# Side-chain replacements in a minibinder against a Paracoccus Aha1-like protein

The target was a Paracoccus protein containing an Activator of Hsp90 ATPase homologue 1/2-like C-terminal domain; the sequence used may represent just one domain. Its site combined helices, strands and loops, with aromatic, methionine and proline side chains among charged ones.

Target sequence: MPATNTTTEGNDLVITRRIDAAPKAVWAALTQPEQLSRWFAPRPWRVTAAVVEPQPGGAFDIRMEGPDGAAEDCAADAEGEAGGCVLVAEPPRRLVWTDALSARFRPARSPFMTAELTLVPEAGGTRLTARVLHASAEDRDRHAAMGFAEGWSATFAQLAELVE

Starting 70-residue minibinder: SRNINFRKLTLEEVKEIFDRIKEEFKDDEVLQPIVYPVSLAVYKAGRGESLSYLRRALRSLYRMAERKRQ

Co-folded model of the target and the binder:
Amino acid sequence: MPATNTTTEGNDLVITRRIDAAPKAVWAALTQPEQLSRWFAPRPWRVTAAVVEPQPGGAFDIRMEGPDGAAEDCAADAEGEAGGCVLVAEPPRRLVWTDALSARFRPARSPFMTAELTLVPEAGGTRLTARVLHASAEDRDRHAAMGFAEGWSATFAQLAELVE
Amino acid sequence: SRNINFRKLTLEEVKEIFDRIKEEFKDDEVLQPIVYPVSLAVYKAGRGESLSYLRRALRSLYRMAERKRQ
Repeated sequence: MPATNTTTEGNDLVITRRIDAAPKAVWAALTQPEQLSRWFAPRPWRVTAAVVEPQPGGAFDIRMEGPDGAAEDCAADAEGEAGGCVLVAEPPRRLVWTDALSARFRPARSPFMTAELTLVPEAGGTRLTARVLHASAEDRDRHAAMGFAEGWSATFAQLAELVE
Repeated sequence: SRNINFRKLTLEEVKEIFDRIKEEFKDDEVLQPIVYPVSLAVYKAGRGESLSYLRRALRSLYRMAERKRQ
């Protein structure tokens, strides 16, 4: 019965969960594209491409599709979503990325959030916390109304399943 | 309806279809986590990003919702 708690702190949405795996294992699942691809999209959505370069200025660019979208709509999608950029990578404890920038700190067209993930050792496992920063309370509330809690809770449960 | 050409939908048409799915399945535990990726795509498309990803994401959600109706 893992408690996945979502709270509001200033303009931030905060979600936390215990994962019964060491911080190093959780870190690998966050930063190795082949592992991240197995949990990052809520099932039956899937990751179709993942680039994760866990250092400042590195790419954080994850593409996903639903189960019926790939075969009929798989023209090369040069117009895909702008990627994100890693701001901080302190293995195995802290990863920060933003959609306000793409790789090499280049400005993005549609900035929305910055995510700080912290991995704190907790009784043989990890307390995983995501703090998602927004420019305003309106953006935060909009993100909550989009289903932030449900989406992130589901993917964190999938992360736990992968590493436990 | 059933034979929607998702590649040709305008942003407004995508929003209309998505709003119907959201309302119809608002209490569906299976669909709620999947609605989030499409919601984010709708938001980004309204801010000037490409519609191609949004159309594909909406198609996937729409087909999942149709299967749930059956």

All structures and binding outcomes here were predicted in silico, not measured. At the start, binder helix 2 lay against target W45, F112, M146 and their neighbours, while helix 3 reached target M64, E65 and D77. Each variant was built on the running best and compared with it.

## Variant 1: S39I

Compared with the starting design, S39I in the binder produced far looser predicted binding. S39, in helix 2, had rested against target M146 and hydrogen-bonded to its backbone. Isoleucine kept the contact but had no hydroxyl for the bond. That loss, or the bulk of a branched side chain, may have caused the penalty. Serine stayed.

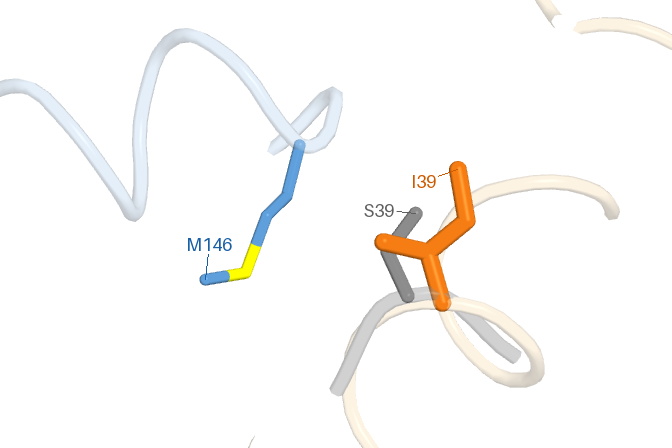
S39I beside target M146, with the old side chain in gray, the new one in orange and the target in blue. These views use one predicted model apiece and draw its polar contacts as dashes; only those that persist from model to model count as bonds in the text.

## Variant 2: R63K

R63K seemed to diminish predicted affinity and was dropped. Neither arginine nor lysine at this helix 3 position held a steady target contact, and the positive charge was conserved. The binder shifted on the target, but local contacts did not explain the decline.

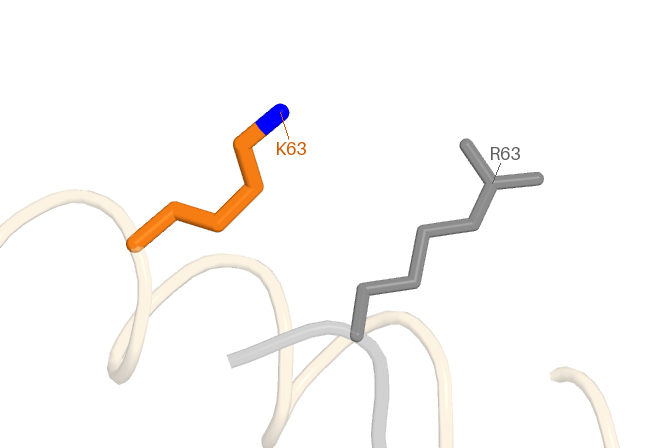
R63K, with the old binder overlaid on the new pose and no target residue near enough to draw.

## Variant 3: I34F

The computed binding verdict for I34F in the binder: worsened. I34, in helix 2, had nestled against target P44 and W45, whereas phenylalanine found no lasting partner and the binder adopted a different pose. The larger, rigid ring probably fitted this loop less well than isoleucine, which was retained.

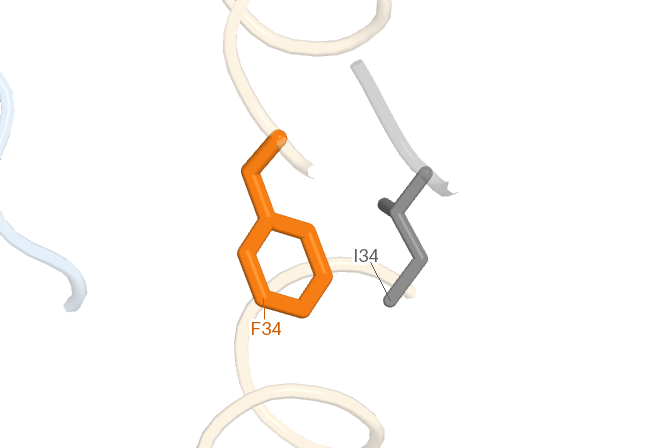
I34F, with the old binder superimposed on the new pose and no target residue within drawing range.

## Variant 4: F18L

Against the running best, F18L produced far tighter predicted binding and was carried forward. Neither side chain at this helix 1 position steadily touched the target. New contacts appeared along binder helix 2: L40 met target M146, K44 hydrogen-bonded to the backbone of target S110, and R47 leaned on that same serine. The smaller leucine may have let the binder's helices settle differently, an indirect effect on the interface.

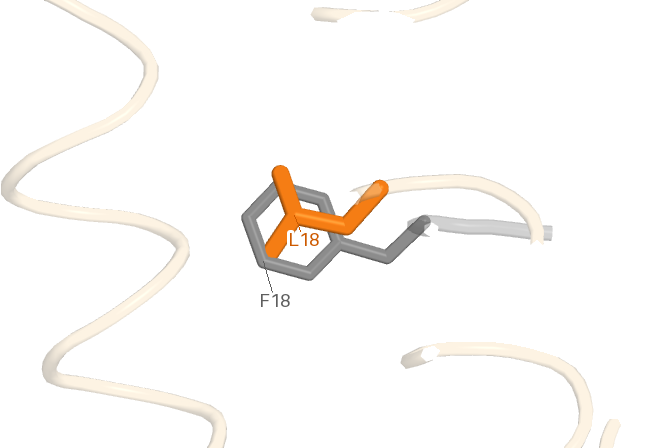
F18L, with no target residue close enough to show.

## Variant 5: S60W

S60W appeared to diminish modelled affinity sharply. S60, in helix 3, had touched target W45 and G66 and hydrogen-bonded to the backbone of P67. Tryptophan spread across target P44, W45, G66 and P67 but lost that bond. Its bulk probably suited this loop surface poorly, despite added contacts here and at binder I34 and P37. The F18L design remained the running best.

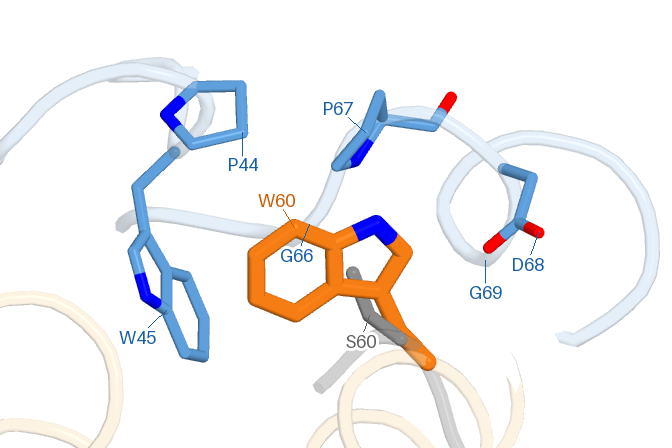
S60W among target P44, W45, G66, P67, D68 and G69.

## Variant 6: G46E

For G46E, the predicted binding verdict was an improvement. Glycine, late in helix 2, had made no steady target contact, while glutamate formed a salt bridge with target R142. Binder Y43 also gained a hydrogen bond to the backbone of target P111. Charge pairing plausibly drove the gain, perhaps helped by glutamate's greater preference for helices. F18L+G46E became the running best.

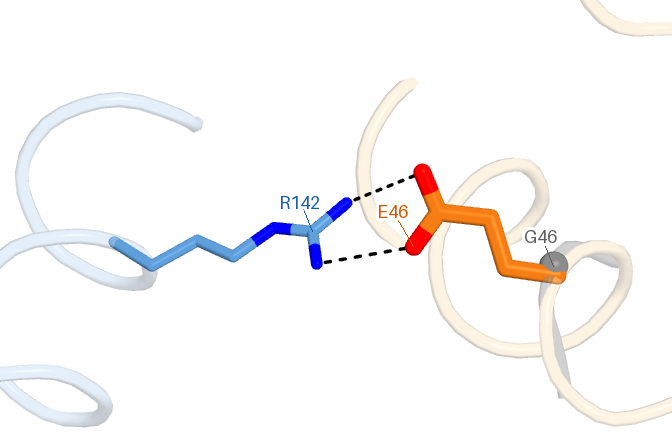
G46E beside target R142.

## Variant 7: L40W

L40W gave predicted binding about equivalent to the running best and was not kept. Leucine, in helix 2, had contacted target F112 and M146, and tryptophan reached M113 as well. Binder S39 and S60 gained hydrogen bonds to the target backbone, but K44 lost its bonds to target D99 and S110. The gains and losses may have cancelled.

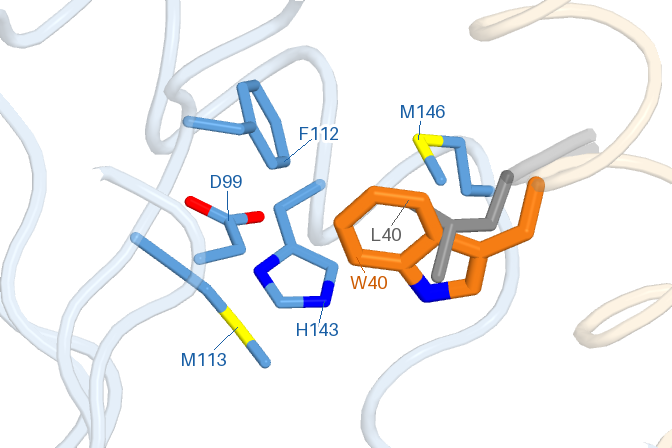
L40W among target D99, F112, M113, H143 and M146.

## Variant 8: K44R

K44R seemed to leave computed affinity intact. Lysine, in helix 2, had formed a salt bridge with target D99 and a hydrogen bond to the S110 backbone, whereas arginine merely rested against S110. Those bonds apparently added little net benefit, as can happen when water competes for polar groups. Lysine stayed.

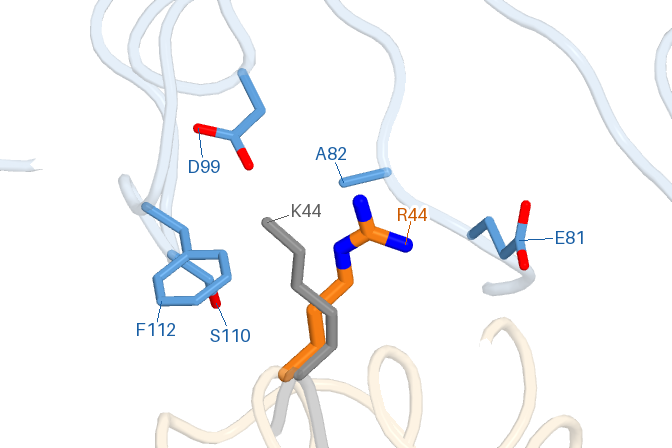
K44R near target E81, A82, D99, S110 and F112.

## Variant 9: V35M

The modelled binding verdict for V35M: steady. Both valine and the longer methionine only grazed target M146 from helix 2, so the extra reach bought no real packing. Contacts changed elsewhere without a net effect, and the replacement was set aside.

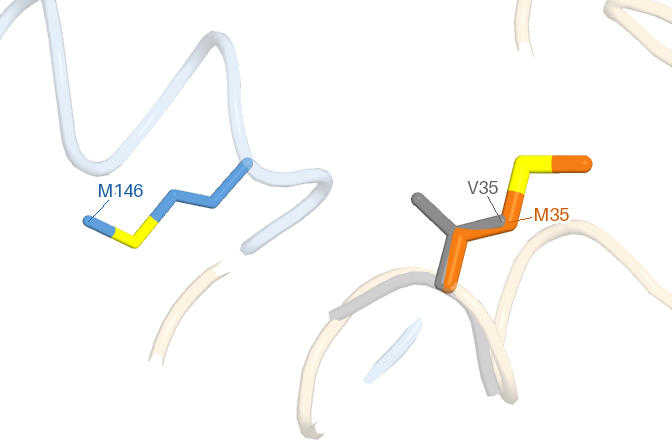
V35M beside target M146.

## Variant 10: V35S

Relative to the running best, V35S yielded similar predicted binding and was not adopted. The small, polar serine gave up valine's faint contact with target M146, suggesting that this contact contributed little. Neighbouring binder I34 traded target P42 for P44 and gained a backbone hydrogen bond to W45.

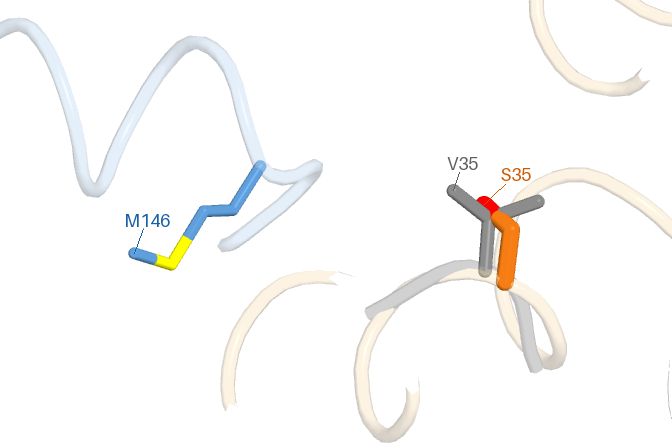
V35S near target M146.

## Variant 11: R59L

R59L appeared to preserve predicted affinity. Arginine, in helix 3, had only brushed target D68 and D73, while leucine settled against G69. Binder R63 exchanged its salt bridge with target D68 for a hydrogen bond to that residue's backbone. The charge at position 59 looked dispensable despite the acids nearby, but the running best was unchanged.

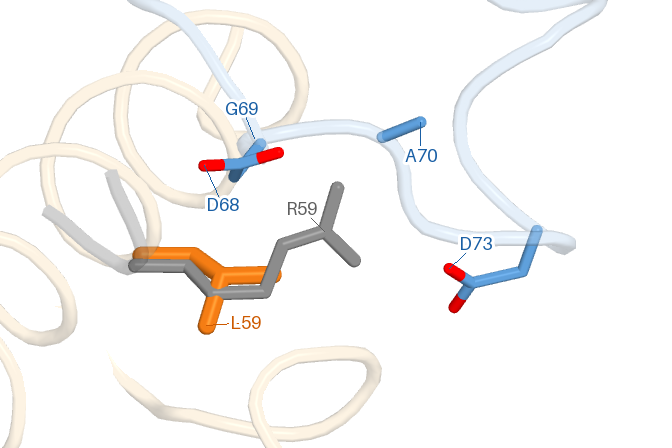
R59L near target D68, G69, A70 and D73.

## Variant 12: Y43E

For Y43E, the computed verdict was steady binding. Glutamate kept this helix 2 position's contacts with target F112, R142 and M146, but lost the hydrogen bond to P111 and sat near the like-charged D139. It formed a salt bridge with target R142 while binder E46 lost its own, so one pairing probably just substituted for another. Tyrosine was retained.

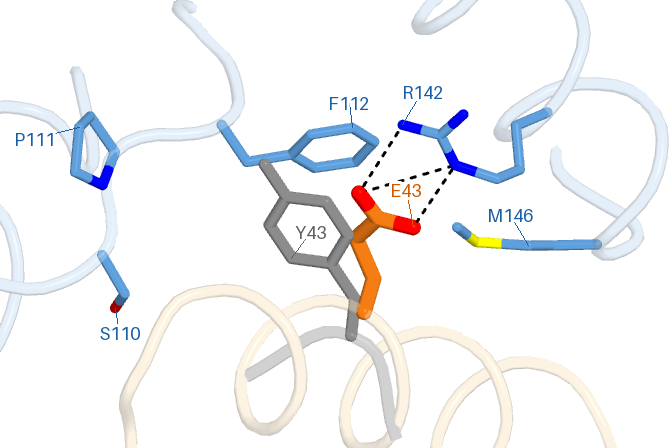
Y43E among target S110, P111, F112, R142 and M146.

## Variant 13: V35I

V35I produced modelled binding on a par with the running best. Although larger than valine, isoleucine did not sustain even the marginal contact with target M146. Together with the methionine and serine variants, this suggested that binder position 35 lay outside the working interface. Valine stayed.

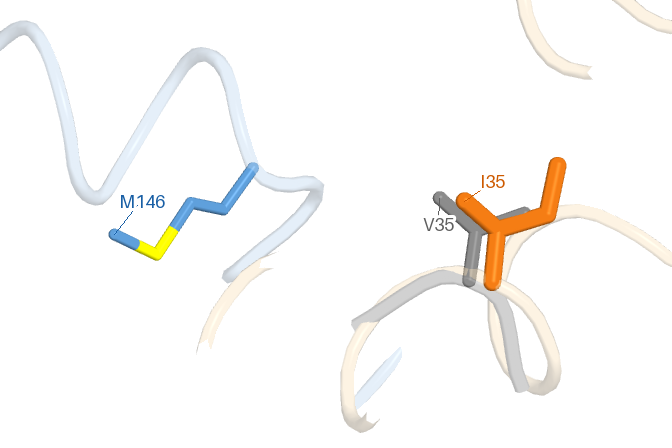
V35I near target M146.

## Variant 14: S60N

S60N seemed to leave expected affinity intact and was not carried forward. In the running best, serine touched only target G66. Asparagine also reached W45, P67 and D68 and hydrogen-bonded to the D68 backbone. The position apparently accommodated a modest polar side chain more easily than tryptophan, though the extra contacts brought no advantage.

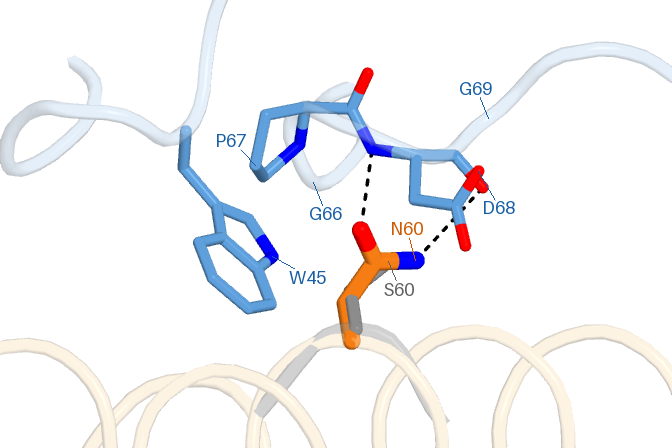
S60N among target W45, G66, P67, D68 and G69.

## Variant 15: R59Y

The predicted binding verdict for R59Y: unchanged. Tyrosine lay against target D68, which arginine had scarcely reached, and binder S50 gained a hydrogen bond to target D77. As with leucine, closer contact with this loop seemed to matter little, and arginine remained.

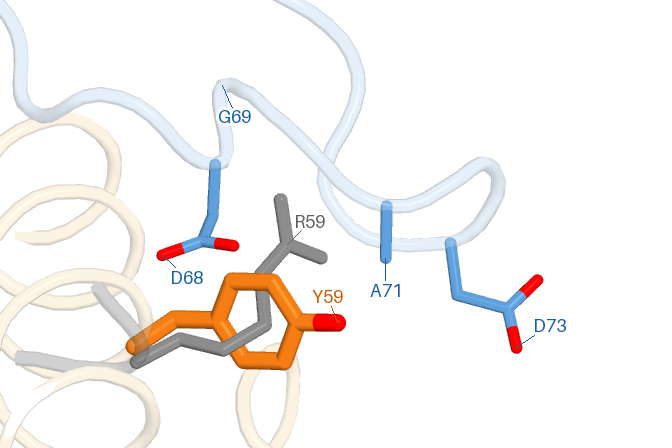
R59Y near target D68, G69, A71 and D73.

## Variant 16: P33Q

Compared with the running best, P33Q gave equivalent computed binding and was left out. Proline and glutamine, early in helix 2, both contacted target E150 and A154. Proline's rigid ring was therefore probably not required to meet this target helix.

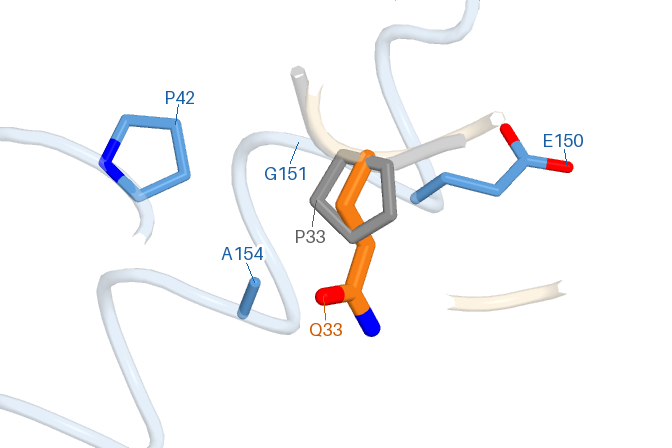
P33Q among target P42, E150, G151 and A154.

## Variant 17: R47H

R47H appeared to leave predicted affinity where it was. Arginine, at the end of helix 2, had touched target S110 while lying near the positive R142. Histidine, usually neutral, kept the S110 contact without the like-charge pairing, so any repulsion had probably been minor. The replacement was not kept.

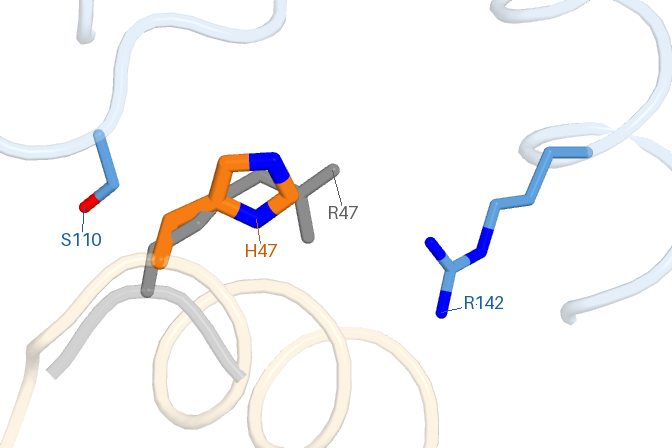
R47H near target S110 and R142.

## The resulting design

The best design overall carried F18L+G46E and was predicted to bind far better than the start, with a confidently modelled interface.

Final sequence: SRNINFRKLTLEEVKEILDRIKEEFKDDEVLQPIVYPVSLAVYKAERGESLSYLRRALRSLYRMAERKRQ

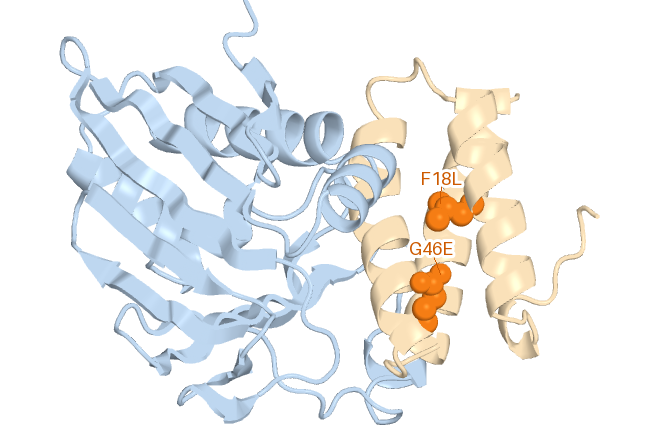
The whole final complex, with the target in pale blue, the binder in pale orange and the F18L and G46E side chains as orange spheres.

## What this target wanted from a binder

The predictions favored an interface centred on binder helix 2. Aliphatic I34 and V38 met target W45, P37 met target P42 and M64, and L40 and Y43 covered target F112 and M146. Binder Y36, never varied, lay against target H143, F148 and W152, among others, and hydrogen-bonded to H143 and W152. Helix 3 added polar links, also untested, from S52, Y53 and R56 to target D77, M64 and E65, respectively.

Among the binder positions varied, the predictions favored leucine over phenylalanine at 18, away from direct contact, and glutamate at 46, opposite target R142. They also favored serine at 39, isoleucine at 34, arginine at 63 and a small polar residue at 60. Positions 33, 35, 40, 43, 44, 47 and 59 tolerated the replacements tried without gain. The choices to avoid were lysine at 63 and added hydrophobic bulk facing target M146 from position 39 or the target W45 loop from positions 34 and 60.